# Nanobody changes at the surface of a molybdopterin synthase sulfur carrier subunit

The target was the molybdopterin synthase sulfur carrier subunit from Acidimicrobiales: MNTETRITVWLPSVLRAHTGGESRALLSGSNVSQILIELVHRYPALRTHLLDDQGMLYPFITIFRNETNIRDLRFLDTELDDGDEVRILPAVAGG

The starting binder was a nanobody of 123 residues: QVQLVESGGGLVQAGGSLRLSCAASGRTSGIRLMAWFRQAPGKEREFVAAVSRDGGWYYADSVKGRFTISRDNAKNTVFLQMNSLKPEDTAVYYCAAWVKISIGGLLEYYGYWGQGTQVTVSS

The target site comprised helical residues S13 to L15, H18, T48 and H49, strand residues I61 and P90, and loops including P12, much of D52 to F60, A91 and A93. All structures and binding effects described here were computed, and none was measured in a laboratory.

Residues are numbered sequentially along each chain, without an antibody numbering scheme, and belong to the binder unless labelled as target residues. Each mutant was made from, and compared with, the best design so far, called the incumbent.

## Y59A

The backbone of Y59, in CDR2, was hydrogen-bonded to that of target V92. Alanine made the modelled interaction much weaker, and no reliable pose emerged. Alanine can form the same bond, so the contacts did not explain this; the ring may have supported the binder's own structure.

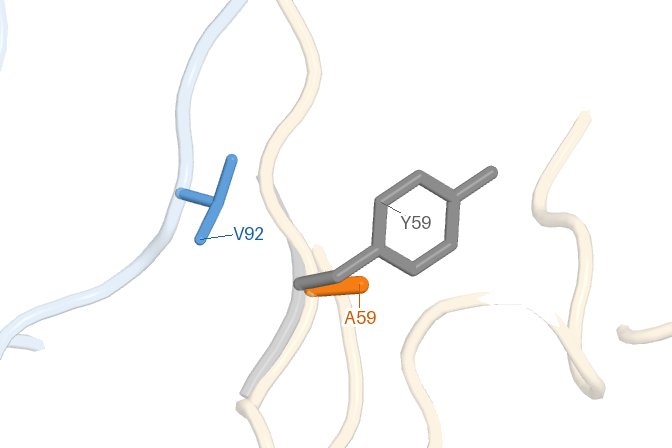
Y59A overlaid on the earlier pose near target V92, with the old side chain gray, the new one orange and target residues blue. Here and below, any dashes link polar atoms that lie close in one sampled model; the text follows the consensus of the predictions, so the two can differ.

## K100G and Y109M

In CDR3, K100 formed a salt bridge with target D52, hydrogen-bonded to target Q54 and lay against target M56. Y109 also bonded to target D52 and rested on target M56 and P59. The double mutant scored far below the incumbent. It could not be placed confidently, plausibly because both partners of the aspartate had gone.

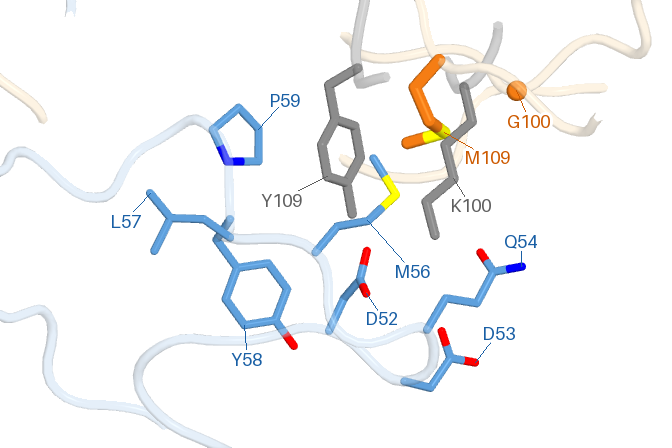
K100G and Y109M overlaid on the earlier pose, with target D52 to P59.

## Y58M and Y59F

Y58, in CDR2, hydrogen-bonded to target Y58 and packed against it and target F60 and A93, while Y59 made its backbone bond to target V92. The modelled interaction got stronger, and this mutant became the incumbent.

The binder shifted, setting M58 among target P12, L15, F60 and P90, with F59 only grazing target V14 and P90. Framework F47 gained target P90, and W57 lost its backbone bond to target G94. Flexible, nonpolar methionine probably suited this hydrophobic patch, although neither change was tested alone.

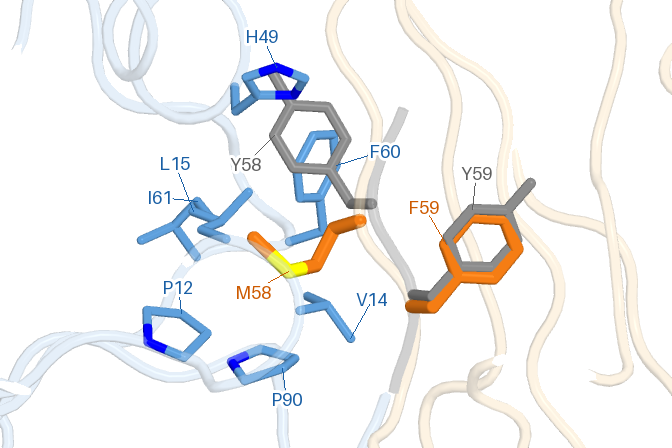
Y58M and Y59F, with the old binder overlaid on the new pose near target P12, V14, L15, F60 and P90.

## G56D

G56, in CDR2, lay just within reach of target T48 and H49. Aspartate was predicted to be severely damaging and left no dependable pose. There may have been little room for a side chain, or the loop may have needed glycine's backbone freedom.

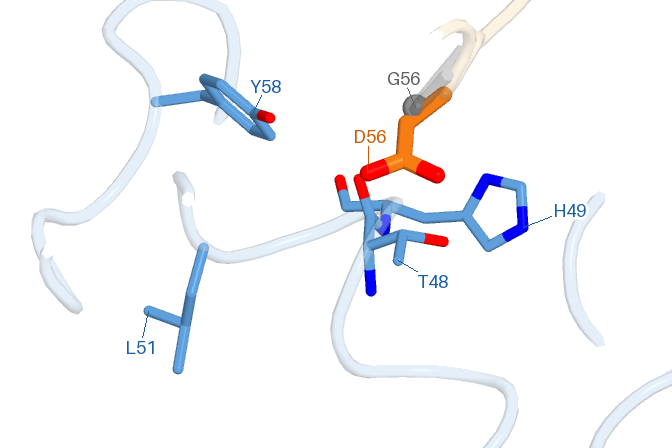
G56D overlaid on the earlier pose, with target T48, H49, L51 and Y58.

## Y109T

Y109 still bonded to target D52 and covered target M56 and P59. With threonine, the mutant scored far below the incumbent and had no credible pose. Threonine retains a hydroxyl, but presumably could supply neither the reach nor the broad face of tyrosine.

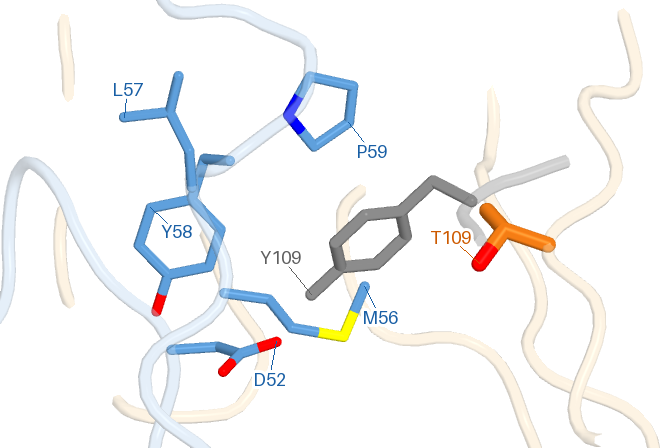
Y109T overlaid on the earlier pose, with target D52 and M56 to P59.

## S52N and D54E

In CDR2, S52 hydrogen-bonded to target Y58, and D54 lay against target D53, bonding to its backbone despite their like charges. The modelled interaction got weaker. Neither replacement held a steady contact, although W57 gained target Y58 and F60. The longer side chains may have fitted poorly where short ones had made close bonds.

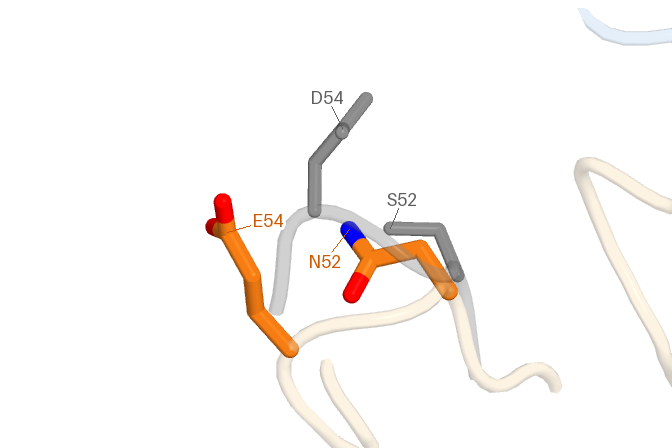
S52N and D54E, with the old binder overlaid on the new pose and no target residue near enough to draw.

## D54G and F59V

D54 bonded to the backbone of target D53, and F59 brushed target V14 and P90. Together the changes were predicted to be highly damaging. G54 made no lasting contact, V59 only skimmed target V14, and F47 lost target A91. Losing either the bond or the ring could have been responsible, the latter echoing Y59A.

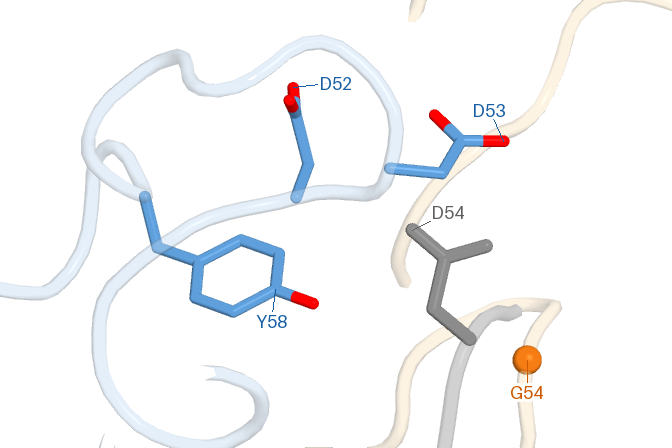
D54G, with target D52, D53 and Y58.

## L33V

L33, in CDR1, packed against target Y58, P59 and F60. The valine mutant scored above the incumbent and replaced it. V33 kept all three partners and Y109 gained target Y58, while F37 and R45 lost target G94 and D54 no longer packed on target D53. The smaller side chain perhaps let this ridge of rings settle closer.

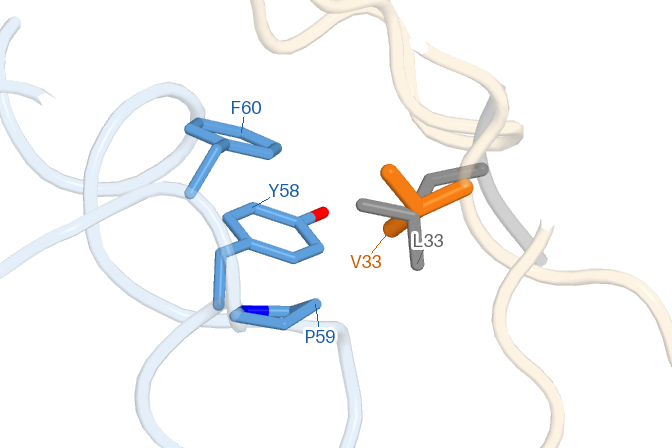
L33V, with target Y58, P59 and F60.

## G55L and E108Y

G55 in CDR2 and E108 in CDR3 had only glancing contacts, with target H49 and M56 respectively. The pair was predicted to be tolerated, without displacing the incumbent. L55 found no steady partner and Y108 remained marginal to target M56, suggesting that the added bulk stayed outside the interface.

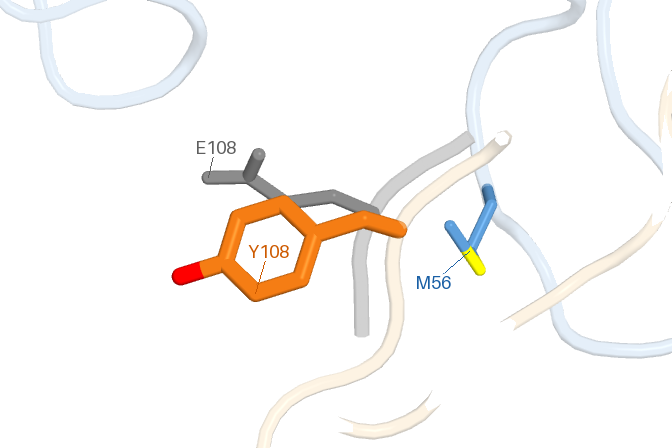
E108Y, with target M56.

## S52F and W98L

S52 bonded to target Y58, and W98, in CDR3, rested on target P59. The modelled interaction became far weaker, with no trustworthy pose. Phenylalanine cannot make serine's bond and may have crowded the target tyrosine, but a contribution from W98L could not be excluded.

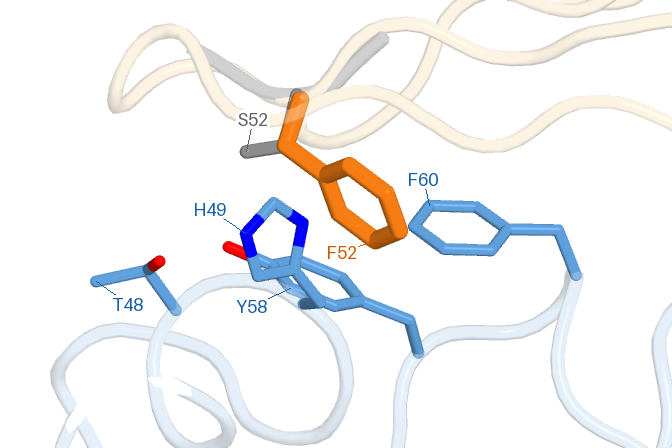
S52F overlaid on the earlier pose, with target T48, H49, Y58 and F60.

## R32A and W98A

R32, in CDR1, formed a salt bridge with target D53, while W98 covered target P59. This mutant fell far below the incumbent in score. The pose moved, A32 lost its partner and A98 scarcely reached the proline. K100 also released target Q54 and M56, and L107 lost target M56, so the paired truncations apparently loosened the hold on the whole loop.

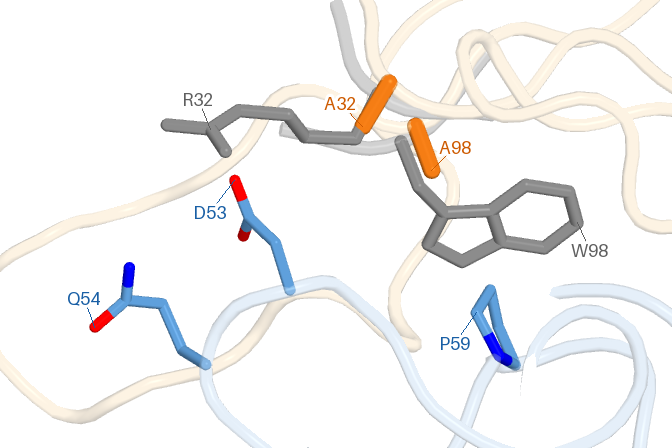
R32A and W98A, with target D53, Q54 and P59.

## L107V

L107, in CDR3, lay against target M56. Valine left the modelled interaction essentially unchanged, and the incumbent stayed. V107 kept the contact, so a shorter nonpolar side chain seemed sufficient.

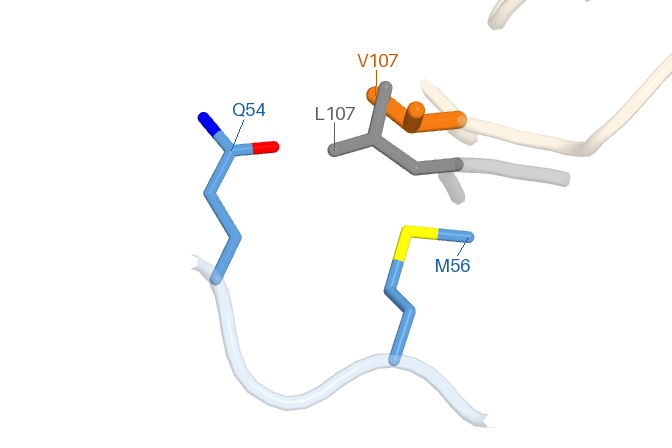
L107V, with target Q54 and M56.

## W98M

The contact between W98 and target P59 was next altered alone. Methionine scored about level with the incumbent and was not retained. M98 still packed on the proline, implying that a sizeable nonpolar surface could serve without an aromatic ring.

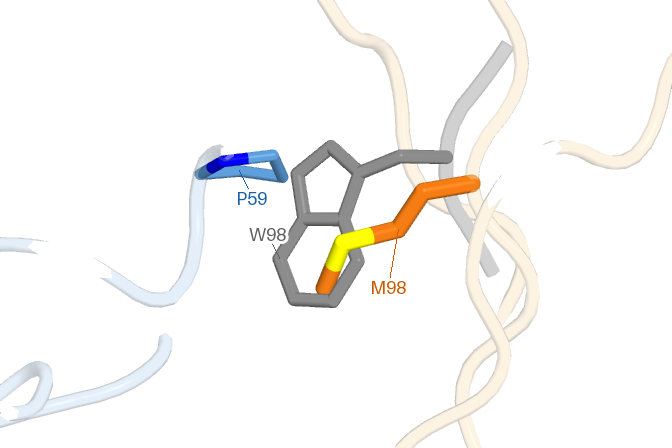
W98M, with target P59.

## V33E and L107R

V33 sat against target Y58, P59 and F60, and L107 against target M56. The two charged replacements were predicted to be tolerated, and the incumbent stood. E33 kept all three contacts, perhaps through its methylene groups, while R107 only brushed target Q54 and M56. Y109 lost target Y58, so that contact alone was unlikely to explain the earlier gain from L33V.

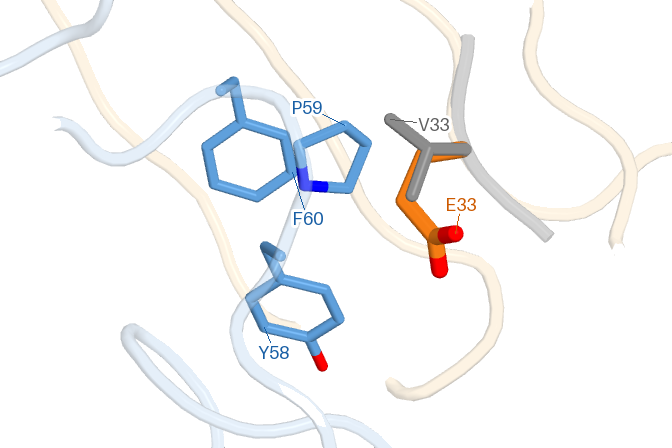
V33E, with target Y58, P59 and F60.

## D54E and G56R

D54 now lay near the like charge of target D53, and G56 bordered target T48 and H49. The changes were predicted to be strongly damaging. E54 stayed near the same charge and R56 packed on target T48, but S52 lost its bond to target Y58 and W57 left target V14 and L15. As with G56D, a side chain at position 56 may have disturbed CDR2, though D54E could have contributed.

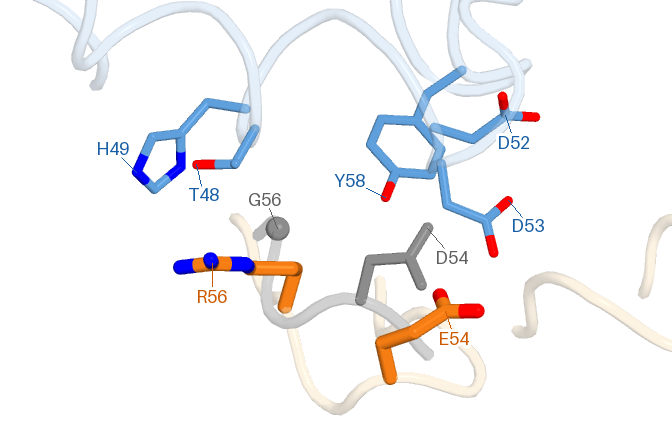
D54E and G56R, with target T48, H49, D52, D53 and Y58.

## S52H

S52 both touched and hydrogen-bonded to target Y58. Histidine alone made the modelled interaction much weaker. H52 touched the tyrosine without bonding, and V33 and Y109 both lost contact with it. Consistent with the asparagine and phenylalanine mutants, this position seemed to need a small polar side chain.

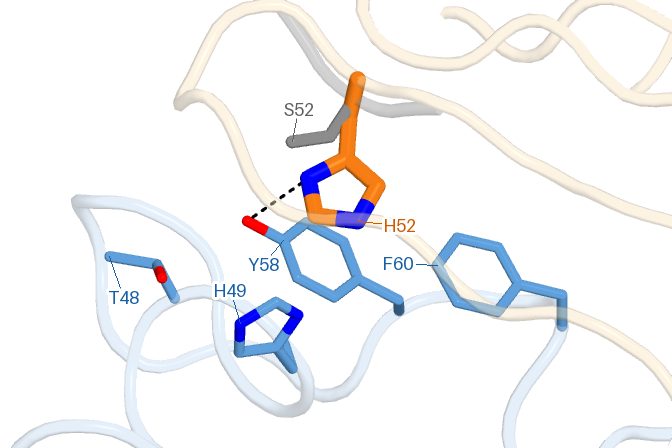
S52H, with target T48, H49, Y58 and F60.

## D54N and M58V

D54 neighboured target D53, while M58 reached target P12, L15, F60 and P90. The mutant scored far below the incumbent. N54 hydrogen-bonded to target D53, but V58 kept only target F60 of the original partners, meeting target V14 and H49 instead. W57 lost target V14 and L15. Valine was probably too short for the patch, although its effect was not isolated.

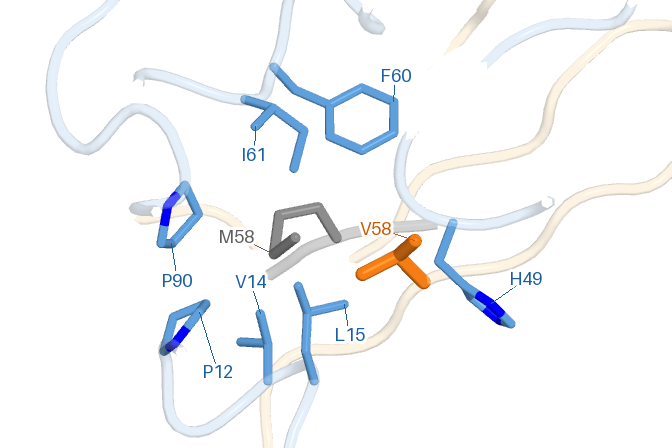
M58V, with target P12, V14, L15, H49, F60, I61 and P90.

## D54S and Y109S

D54 faced target D53, and Y109 bonded to target D52 while covering target M56, Y58 and P59. The modelled interaction weakened sharply. S54 bonded to target Y58, S109 had no stable contact, and R32 gained a salt bridge to target D52 as K100 lost its own. The new polar contacts apparently could not replace the original arrangement.

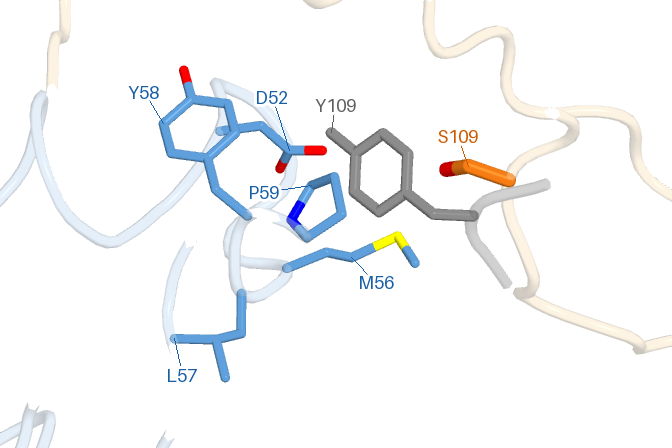
Y109S in the double mutant, with target D52 and M56 to P59.

## Y109S

Here Y109, with the same partners, was changed alone. Serine was predicted to be damaging, though less so than when paired with D54S. S109 only grazed target P59, and K100 lost target M56. As with threonine, a short hydroxyl side chain seemed unable to replace tyrosine, and the comparison suggested that D54S had added its own cost.

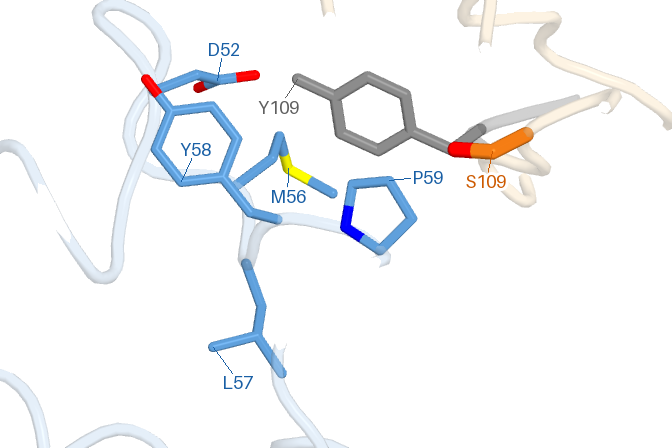
Y109S alone, with target D52 and M56 to P59.

## The resulting design

The best design carried L33V, Y58M and Y59F. It scored far above the starting nanobody, with a moderately confident predicted interface.

Its sequence was: QVQLVESGGGLVQAGGSLRLSCAASGRTSGIRVMAWFRQAPGKEREFVAAVSRDGGWMFADSVKGRFTISRDNAKNTVFLQMNSLKPEDTAVYYCAAWVKISIGGLLEYYGYWGQGTQVTVSS

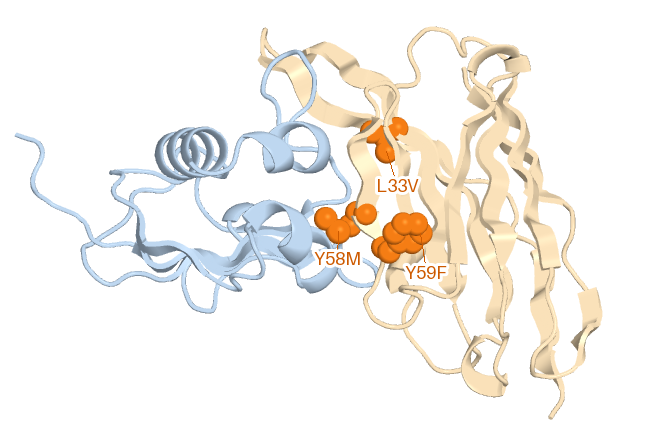
The final complex, with the target pale blue, the binder pale orange and side chains differing from the start as orange spheres.

## What the predictions favored

The predictions favored nonpolar packing around target F60. M58 offered a long, flexible side chain to target P12, L15, F60 and P90, flanked by F47, A50 and W57. Position 33 did better with valine than leucine against target Y58 to F60, and tolerated glutamate alongside L107R. Against target P59, position 98 accepted tryptophan or methionine.

The target's acidic loop was met by positive charges and hydrogen-bond donors, with R32 at target D53 and both K100 and Y109 at target D52. Single changes gave the firmest support to tyrosine at 109, serine at 52 and glycine at 56. An aromatic residue at 59 also appeared preferable, and every mutant replacing D54 scored lower, although each carried a second change.

The predictions therefore argued against enlarging positions 52 and 56, shortening 58, 59 or 109, or stripping the charges facing the acidic loop. Positions 55, 107 and 108 accepted the changes tried but offered no predicted gain.